The binder covers a helical face of its target, a YlbF family regulator from Clostridia, where aromatic and aliphatic side chains lie among polar and charged ones.

Target sequence: MAKDAITMFKEAAAQLQREEAYLALEGTRKKNDEDEALQQLIGDFNLARIDLNSELSKSADKDQDKVNELNVKVNQLYNDIMANQSMAAYNEAKAELESVMNYVNAIINTAVNGGDPMTVEEPQQGGCSGSCASCSGCH

Starting binder, a 68-residue minibinder: SPETLKEILQEIKNVKNKEDAIELRNKLFQYIDEQNEEGGDPGELSPEDMYLFLEAYDKVQKVISRQQ

Predicted complex (target, then binder):
């Protein structure tokens, strides 16, 4: 097949899967799967969200005190998941990959708007990825 | 599907008030229930869907708690 733009994008995407940012994220996913404390927290979170959703699905008989208690429980379990060190490493690796994707998007957007994609510099990620990691550095 | 969850996440990115954030949280829970009914084990999410769900939950909860 002649290399049109779509074929070249597919090849670039396949190459991305072989690069450090992608491989690091995959490594953190494997560590998460092996972290028994994290998997217990995820299981507890799933049970709590199911209980919350069951109460929220009631149209006329909703117990608002129970909804409030379940929301607190779900939020506490979420915070415990995010404080887990394996999960924190996953979130950091995910932020690195998102930075790569933002760069790719900037290149493509420049080209489709008539700019020169070869001159595109890596955009600064706005937002919290670094700051949120610092704020959530409590385990 | 992961694409549908990503669409909910996109809506969450732009949400600015508590009432809309609560509605999007309810959409998120409804999406997950629909996935379970369509052939998954009840109450279980794939690892990929769990990570996307946690991201969506974090963003909507930050808007809800920010509106004090």
């Amino acid at each position: 097949m002649a290399k049109d733009a779509i074929t070249m994008f597919k090849e670039a995407a396949a190459q991305l899967q072989r690069e450090e940012a992608y491989l690091a994220l995959e490594g953190t996913r494997k560590k998460n799967d092996e972290d028994e404390a994290l998997q217990q927290l995820i299981g507890d979170f799933n049970l709590a969200r199911i209980d919350l959703n069951s109460e929220l699905s009631k149209s006329a008989d909703k117990d608002q005190d129970k909804v409030n208690e379940l929301n607190v429980k779900v939020n506490q379990l979420y915070n415990d998941i995010m404080a887990n060190q394996s999960m924190a490493a996953y979130n950091e690796a995910k932020a690195e990959l998102e930075s790569v994707m933002n760069y790719v998007n900037a290149i493509i957007n420049t080209a489709v708007n008539g700019g020169d994609p070869m001159t595109v510099e890596e955009p600064q990620q706005g937002g919290c990825s670094g700051s949120c990691a610092s704020c959530s550095g409590c385990h | 599907s992961p694409e549908t969850l990503k669409e909910i996440l996109q809506e969450i990115k732009n949400v600015k008030n508590k009432e809309d954030a609560i509605e999007l949280r309810n959409k998120l829970f409804q999406y997950i229930d629909e996935q379970n009914e369509e052939g998954g084990d009840p109450g279980e999410l794939s690892p990929e869907d769990m990570y996307l769900f946690l991201e969506a939950y974090d963003k909507v909860q930050k808007v809800i708690s920010r509106q004090q």

All structures and binding effects here are predicted by computation, not measured in experiments. Each mutant is made from, and compared with, the best binder so far, called the working design.

Problem: Binder F53, in helix 3, rests against target F45 and R49. What does F53M do?

Solution: It brings a predicted gain and enters the working design. Methionine keeps only R49, and binder F29 loses target L52. Contacts do not explain the gain, though the ring may have been too bulky.

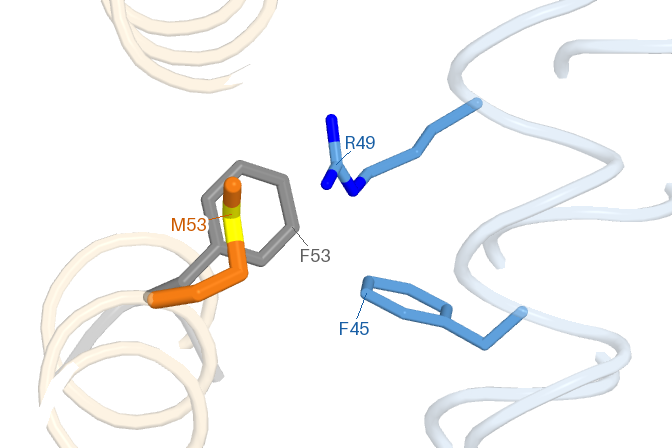
F53M beside target F45 and R49, with the old side chain gray, the new one orange and target residues blue. These views use one predicted model apiece and draw its polar contacts as dashes; the discussion ignores those that don't recur across predictions.

Problem: In helix 2, binder N26 grazes target N53 and L56; in helix 3, E55 forms a salt bridge with target K94, near E98. How do N26W and E55R fare together?

Solution: The predicted loss is large, with no reliable placement of the binder. Tryptophan's bulk or the charge reversal could be responsible.

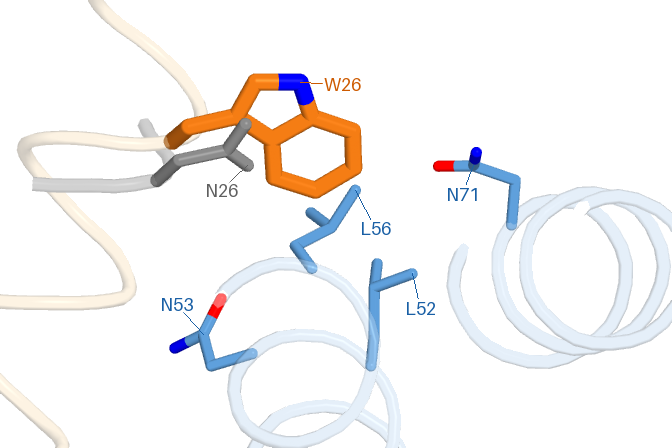
N26W with target L52, N53, L56 and N71.

Problem: Binder Y51, in helix 3, contacts target R29, M87 and Y90 and hydrogen-bonds to N32. What if Y51T accompanies E55R, at the bridge to target K94?

Solution: The predicted effect is strongly negative, and the binding mode is uncertain. Threonine probably cannot span tyrosine's partners, but E55R shares the suspicion.

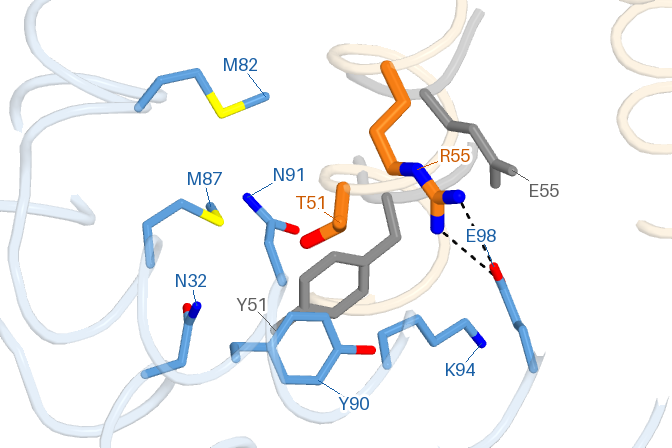
Y51T and E55R with target N32, M87, Y90, K94 and E98.

Problem: Binder M53 leans on target R49. What comes of M53V?

Solution: The prediction is essentially unchanged, so methionine stays. Valine only brushes target F45, suggesting that close packing here matters little.

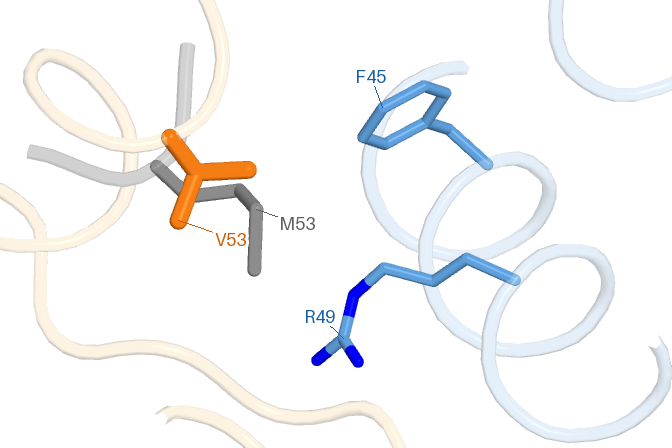
M53V with target F45 and R49.

Problem: Binder D58, in helix 3, lies against target Y78 and hydrogen-bonds to it. How does D58N compare?

Solution: The predicted effect is neutral, and D58 remains. Asparagine preserves both interactions, so the charge appears dispensable.

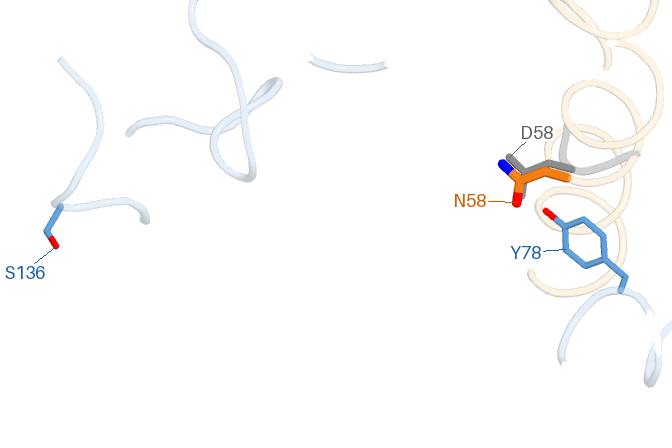
D58N with target Y78 and S136.

Problem: What about D58W, at the same contact with target Y78?

Solution: This is a predicted loss. Tryptophan still meets Y78 but without the hydrogen bond, which suggests that a small polar partner suits this tyrosine better.

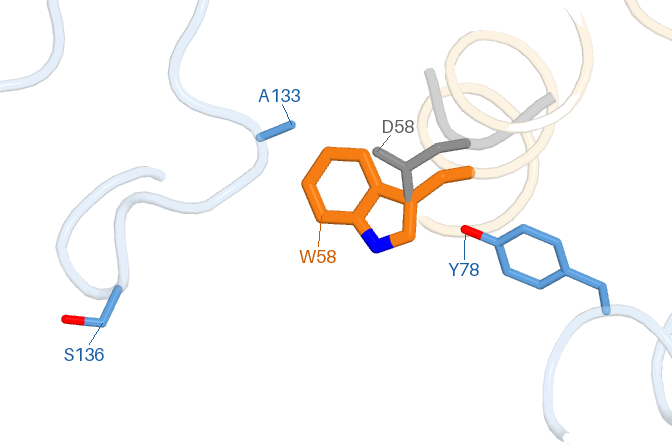
D58W with target Y78, A133 and S136.

Problem: In helix 2, binder R25 hydrogen-bonds to target N71, while D33 bridges to target R49 and touches I50. What follows from R25E with D33Y?

Solution: Predicted binding hardly moves, and neither is kept. E25 takes over the bridge to R49 and Y33 retains I50. Binder F29 also reaches I50, while binder Q61 loses its hydrogen bond to target N75. These exchanges may cancel out.

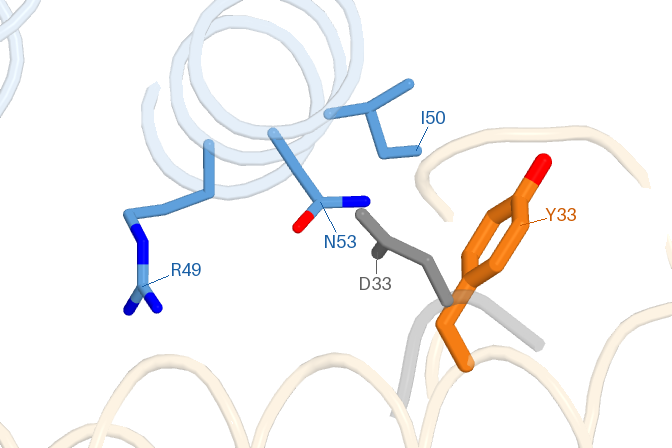
D33Y with target R49, I50 and N53.

Problem: Binder M53 still sits against target R49. What does M53Q change?

Solution: There is no clear predicted difference, so M53 stays. Glutamine lightly touches target F45, N46 and R49, and binder F29 regains target L52. The position seems tolerant of varied side chains smaller than phenylalanine.

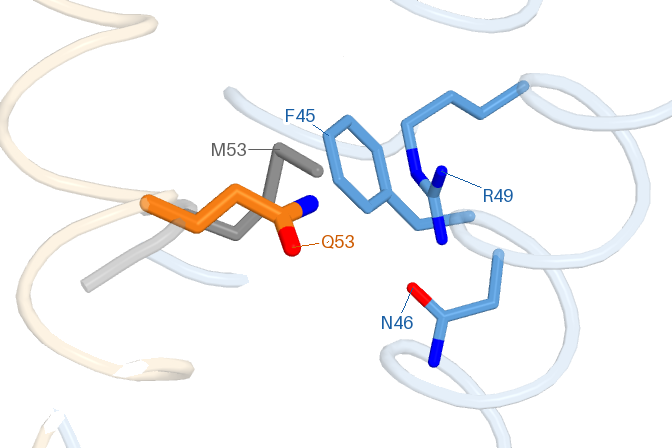
M53Q with target F45, N46 and R49.

Problem: Binder F29, in helix 2, contacts target R49 and V74, and loop residue L45 contacts target N46. What happens with F29M and L45F?

Solution: A large predicted loss follows, with no dependable complex. Removing the helix's ring or crowding the loop could each disturb the fit.

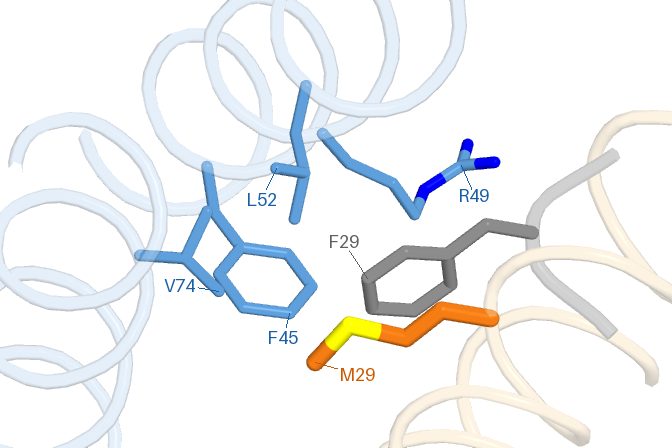
F29M with target F45, R49, L52 and V74.

Problem: In helix 3, binder Y57 touches target F45, V74 and Y78 and hydrogen-bonds to N75; K62 has no lasting partner. How do Y57V and K62Q perform?

Solution: The predicted effect is negative. Valine keeps F45 and Y78 but loses V74 and N75, and Q62 stays unengaged, although binder N26 gains target L56. Valine's short reach is the likelier cause, but is not tested alone.

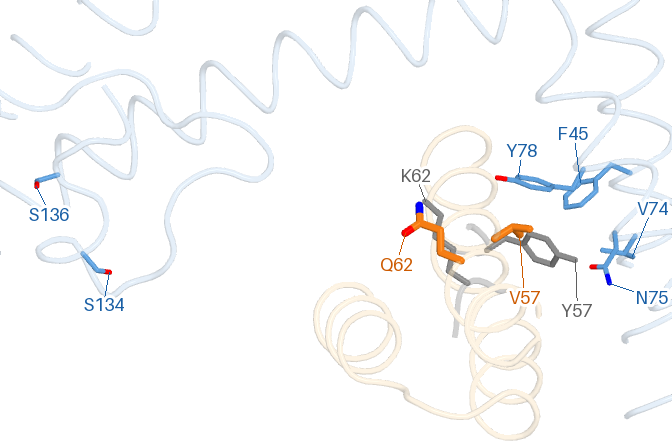
Y57V and K62Q with target F45, V74, N75 and Y78.

Problem: Binder R25 bonds to target N71, and binder E55 pairs with target K94. What results from R25N with E55Y?

Solution: The mutant shows a large predicted loss and cannot be placed with confidence. Since R25 was replaced before without evident cost, losing the acid at 55 is a plausible, unproven cause.

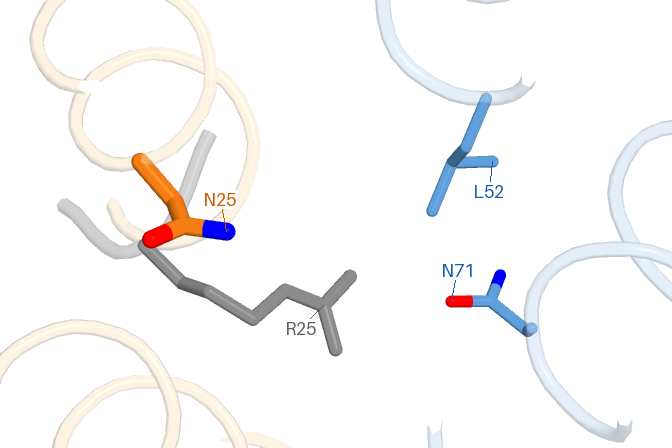
R25N with target L52 and N71.

Problem: Binder D33 meets target R49 and I50, while binder Y51 meets target R29, N32, M87 and Y90. What is the effect of D33N plus Y51M?

Solution: The predicted effect is sharply negative, leaving the binder's position unresolved. Methionine lacks tyrosine's ring and hydroxyl, which may matter, but D33N also removes a charge.

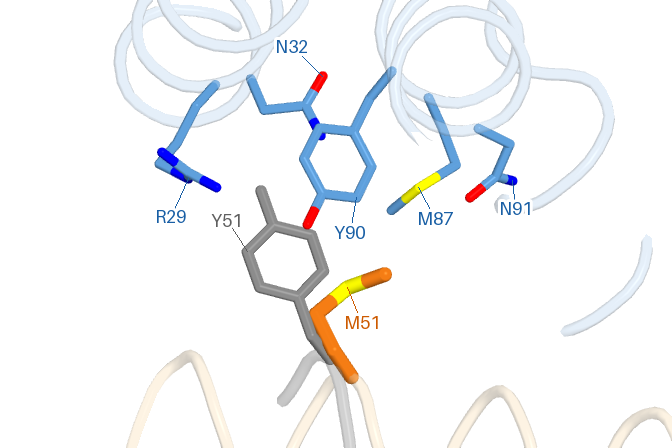
Y51M with target R29, N32, M87 and Y90.

Problem: Binder F29 lies against target R49 and V74. What does F29D do alone?

Solution: It produces a large predicted loss and no trustworthy arrangement. Although aspartate could pair with arginine, this spot apparently needs a broad nonpolar surface.

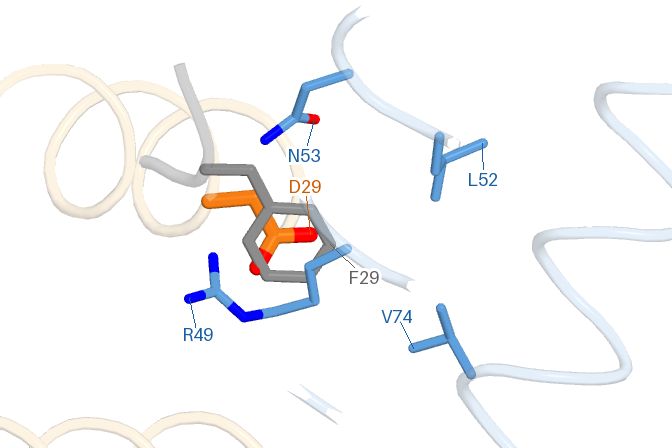
F29D with target R49, L52, N53 and V74.

Problem: In helix 3, binder E48 has no stable partner, and L54 nestles among target F45, Y78, I81 and M82. How do E48D and L54F fare?

Solution: A predicted gain carries both into the working design. D48 forms a salt bridge with target R29, and F54 adds target I42 and M87 to leucine's contacts. Binder N26 gains target L56 and binder F29 gains target L52, while binder Q61 trades its hydrogen bond to target N75 for simple contact. A fuller hydrophobic pocket, the new charge pair or both may help.

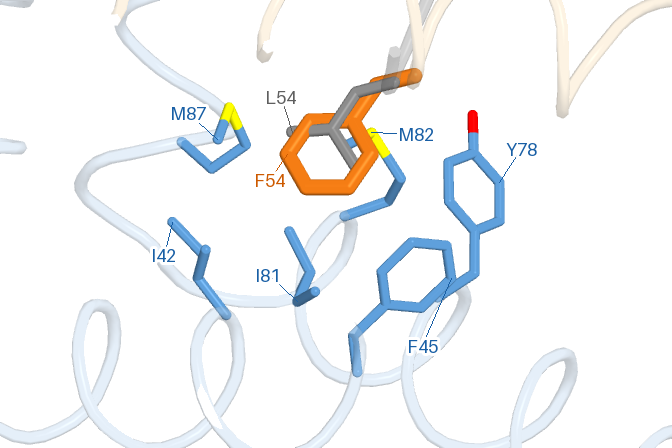
L54F with target I42, F45, Y78, I81, M82 and M87.

Problem: In helix 2, binder I32 skims target R49, while D33 bridges to R49 and now hydrogen-bonds to target N53. What comes of I32F with D33N?

Solution: The predicted gain is large, and both join the working design. F32 still only skims R49; N33 hydrogen-bonds to it and touches target I50. Binder P42 gains target L47, and R49 gains contact with binder M53 and a hydrogen bond from the backbone of binder G43. The pair may seat the loop better, though neither mutation can be credited alone. This also points to Y51M in the earlier loss with D33N.

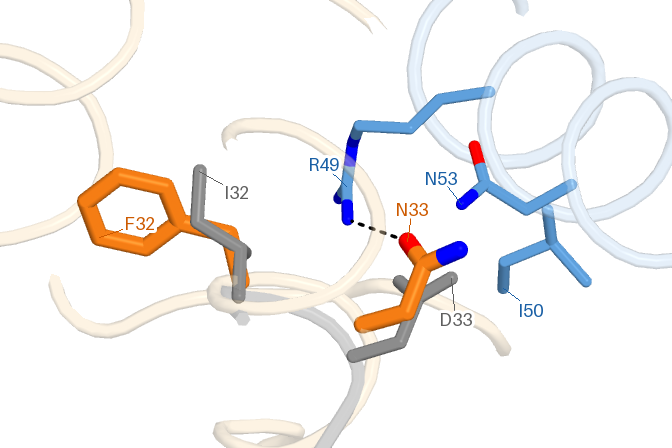
I32F and D33N with target R49, I50 and N53.

Problem: Binder E55 pairs with target K94 but lies near the like-charged E98. What does E55R do by itself?

Solution: The result is a predicted loss. R55 bridges to E98, binder D48 and Y51 engage K94, and binder F29 gains target N53. However, Y51 loses target R29, N32 and M87, a displacement that probably outweighs the new contacts.

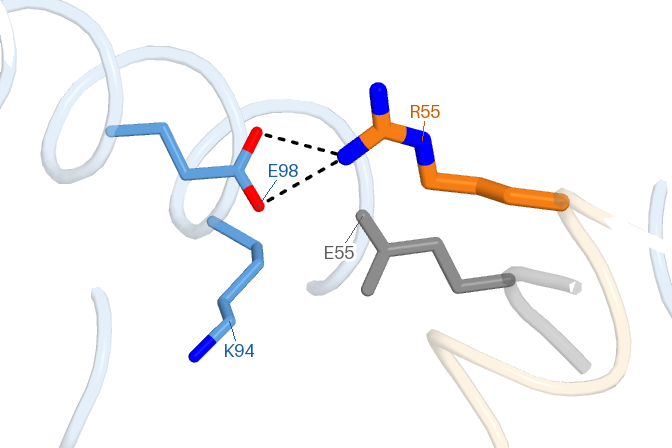
E55R with target K94 and E98.

Problem: Binder R25 hydrogen-bonds to target N71, and loop residue E44 brushes target N46. What happens with R25T and E44T?

Solution: The predicted effect is negative. Neither threonine holds a steady contact. Binder Q30 and N33 gain hydrogen bonds to target N53, but binder G43 loses its backbone bond to target R49 and binder Q61 loses target N75. A loosened loop may contribute; the two mutations cannot be separated.

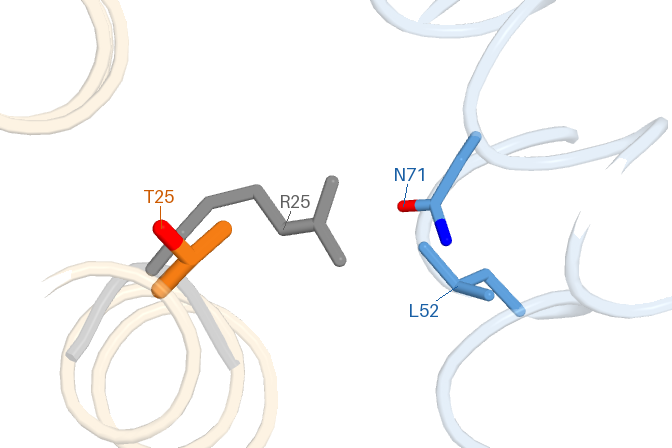
R25T with target L52 and N71.

The best design overall carries I32F, D33N, E48D, F53M and L54F. It shows a large predicted gain over the start, with a confidently modelled interface.

Final sequence: SPETLKEILQEIKNVKNKEDAIELRNKLFQYFNEQNEEGGDPGELSPDDMYLMFEAYDKVQKVISRQQ

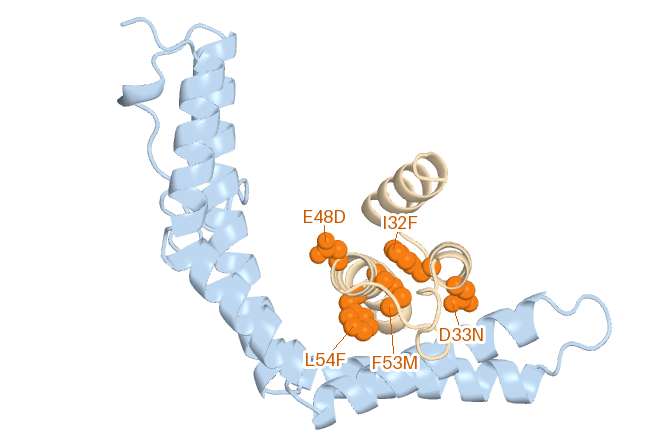
The final complex, with the target pale blue, the binder pale orange and side chains that differ from the start as orange spheres.

Against this target, the predictions favor aromatic anchors on the binder: F29 against target F45, R49, L52 and V74; Y51 against target R29, N32, M87 and Y90; F54 in the hydrophobic pocket around target F45, Y78 and M82; and Y57 reaching target V74, N75 and Y78. Support is most direct for F29, since the other three change only in pairs.

Around these anchors, the predictions favor acids at binder positions 48 and 55, facing target R29 and K94, and a small hydrogen-bonding side chain at 58 for target Y78. Binder F32 and N33 are favored as a pair, with N33 and the G43 backbone bonding to target R49. Binder position 53 accepts methionine, valine or glutamine. The predictions argue against aspartate at 29, phenylalanine at 53, arginine at 55 and tryptophan at 58 and, less certainly, against removing the tyrosine rings at 51 and 57.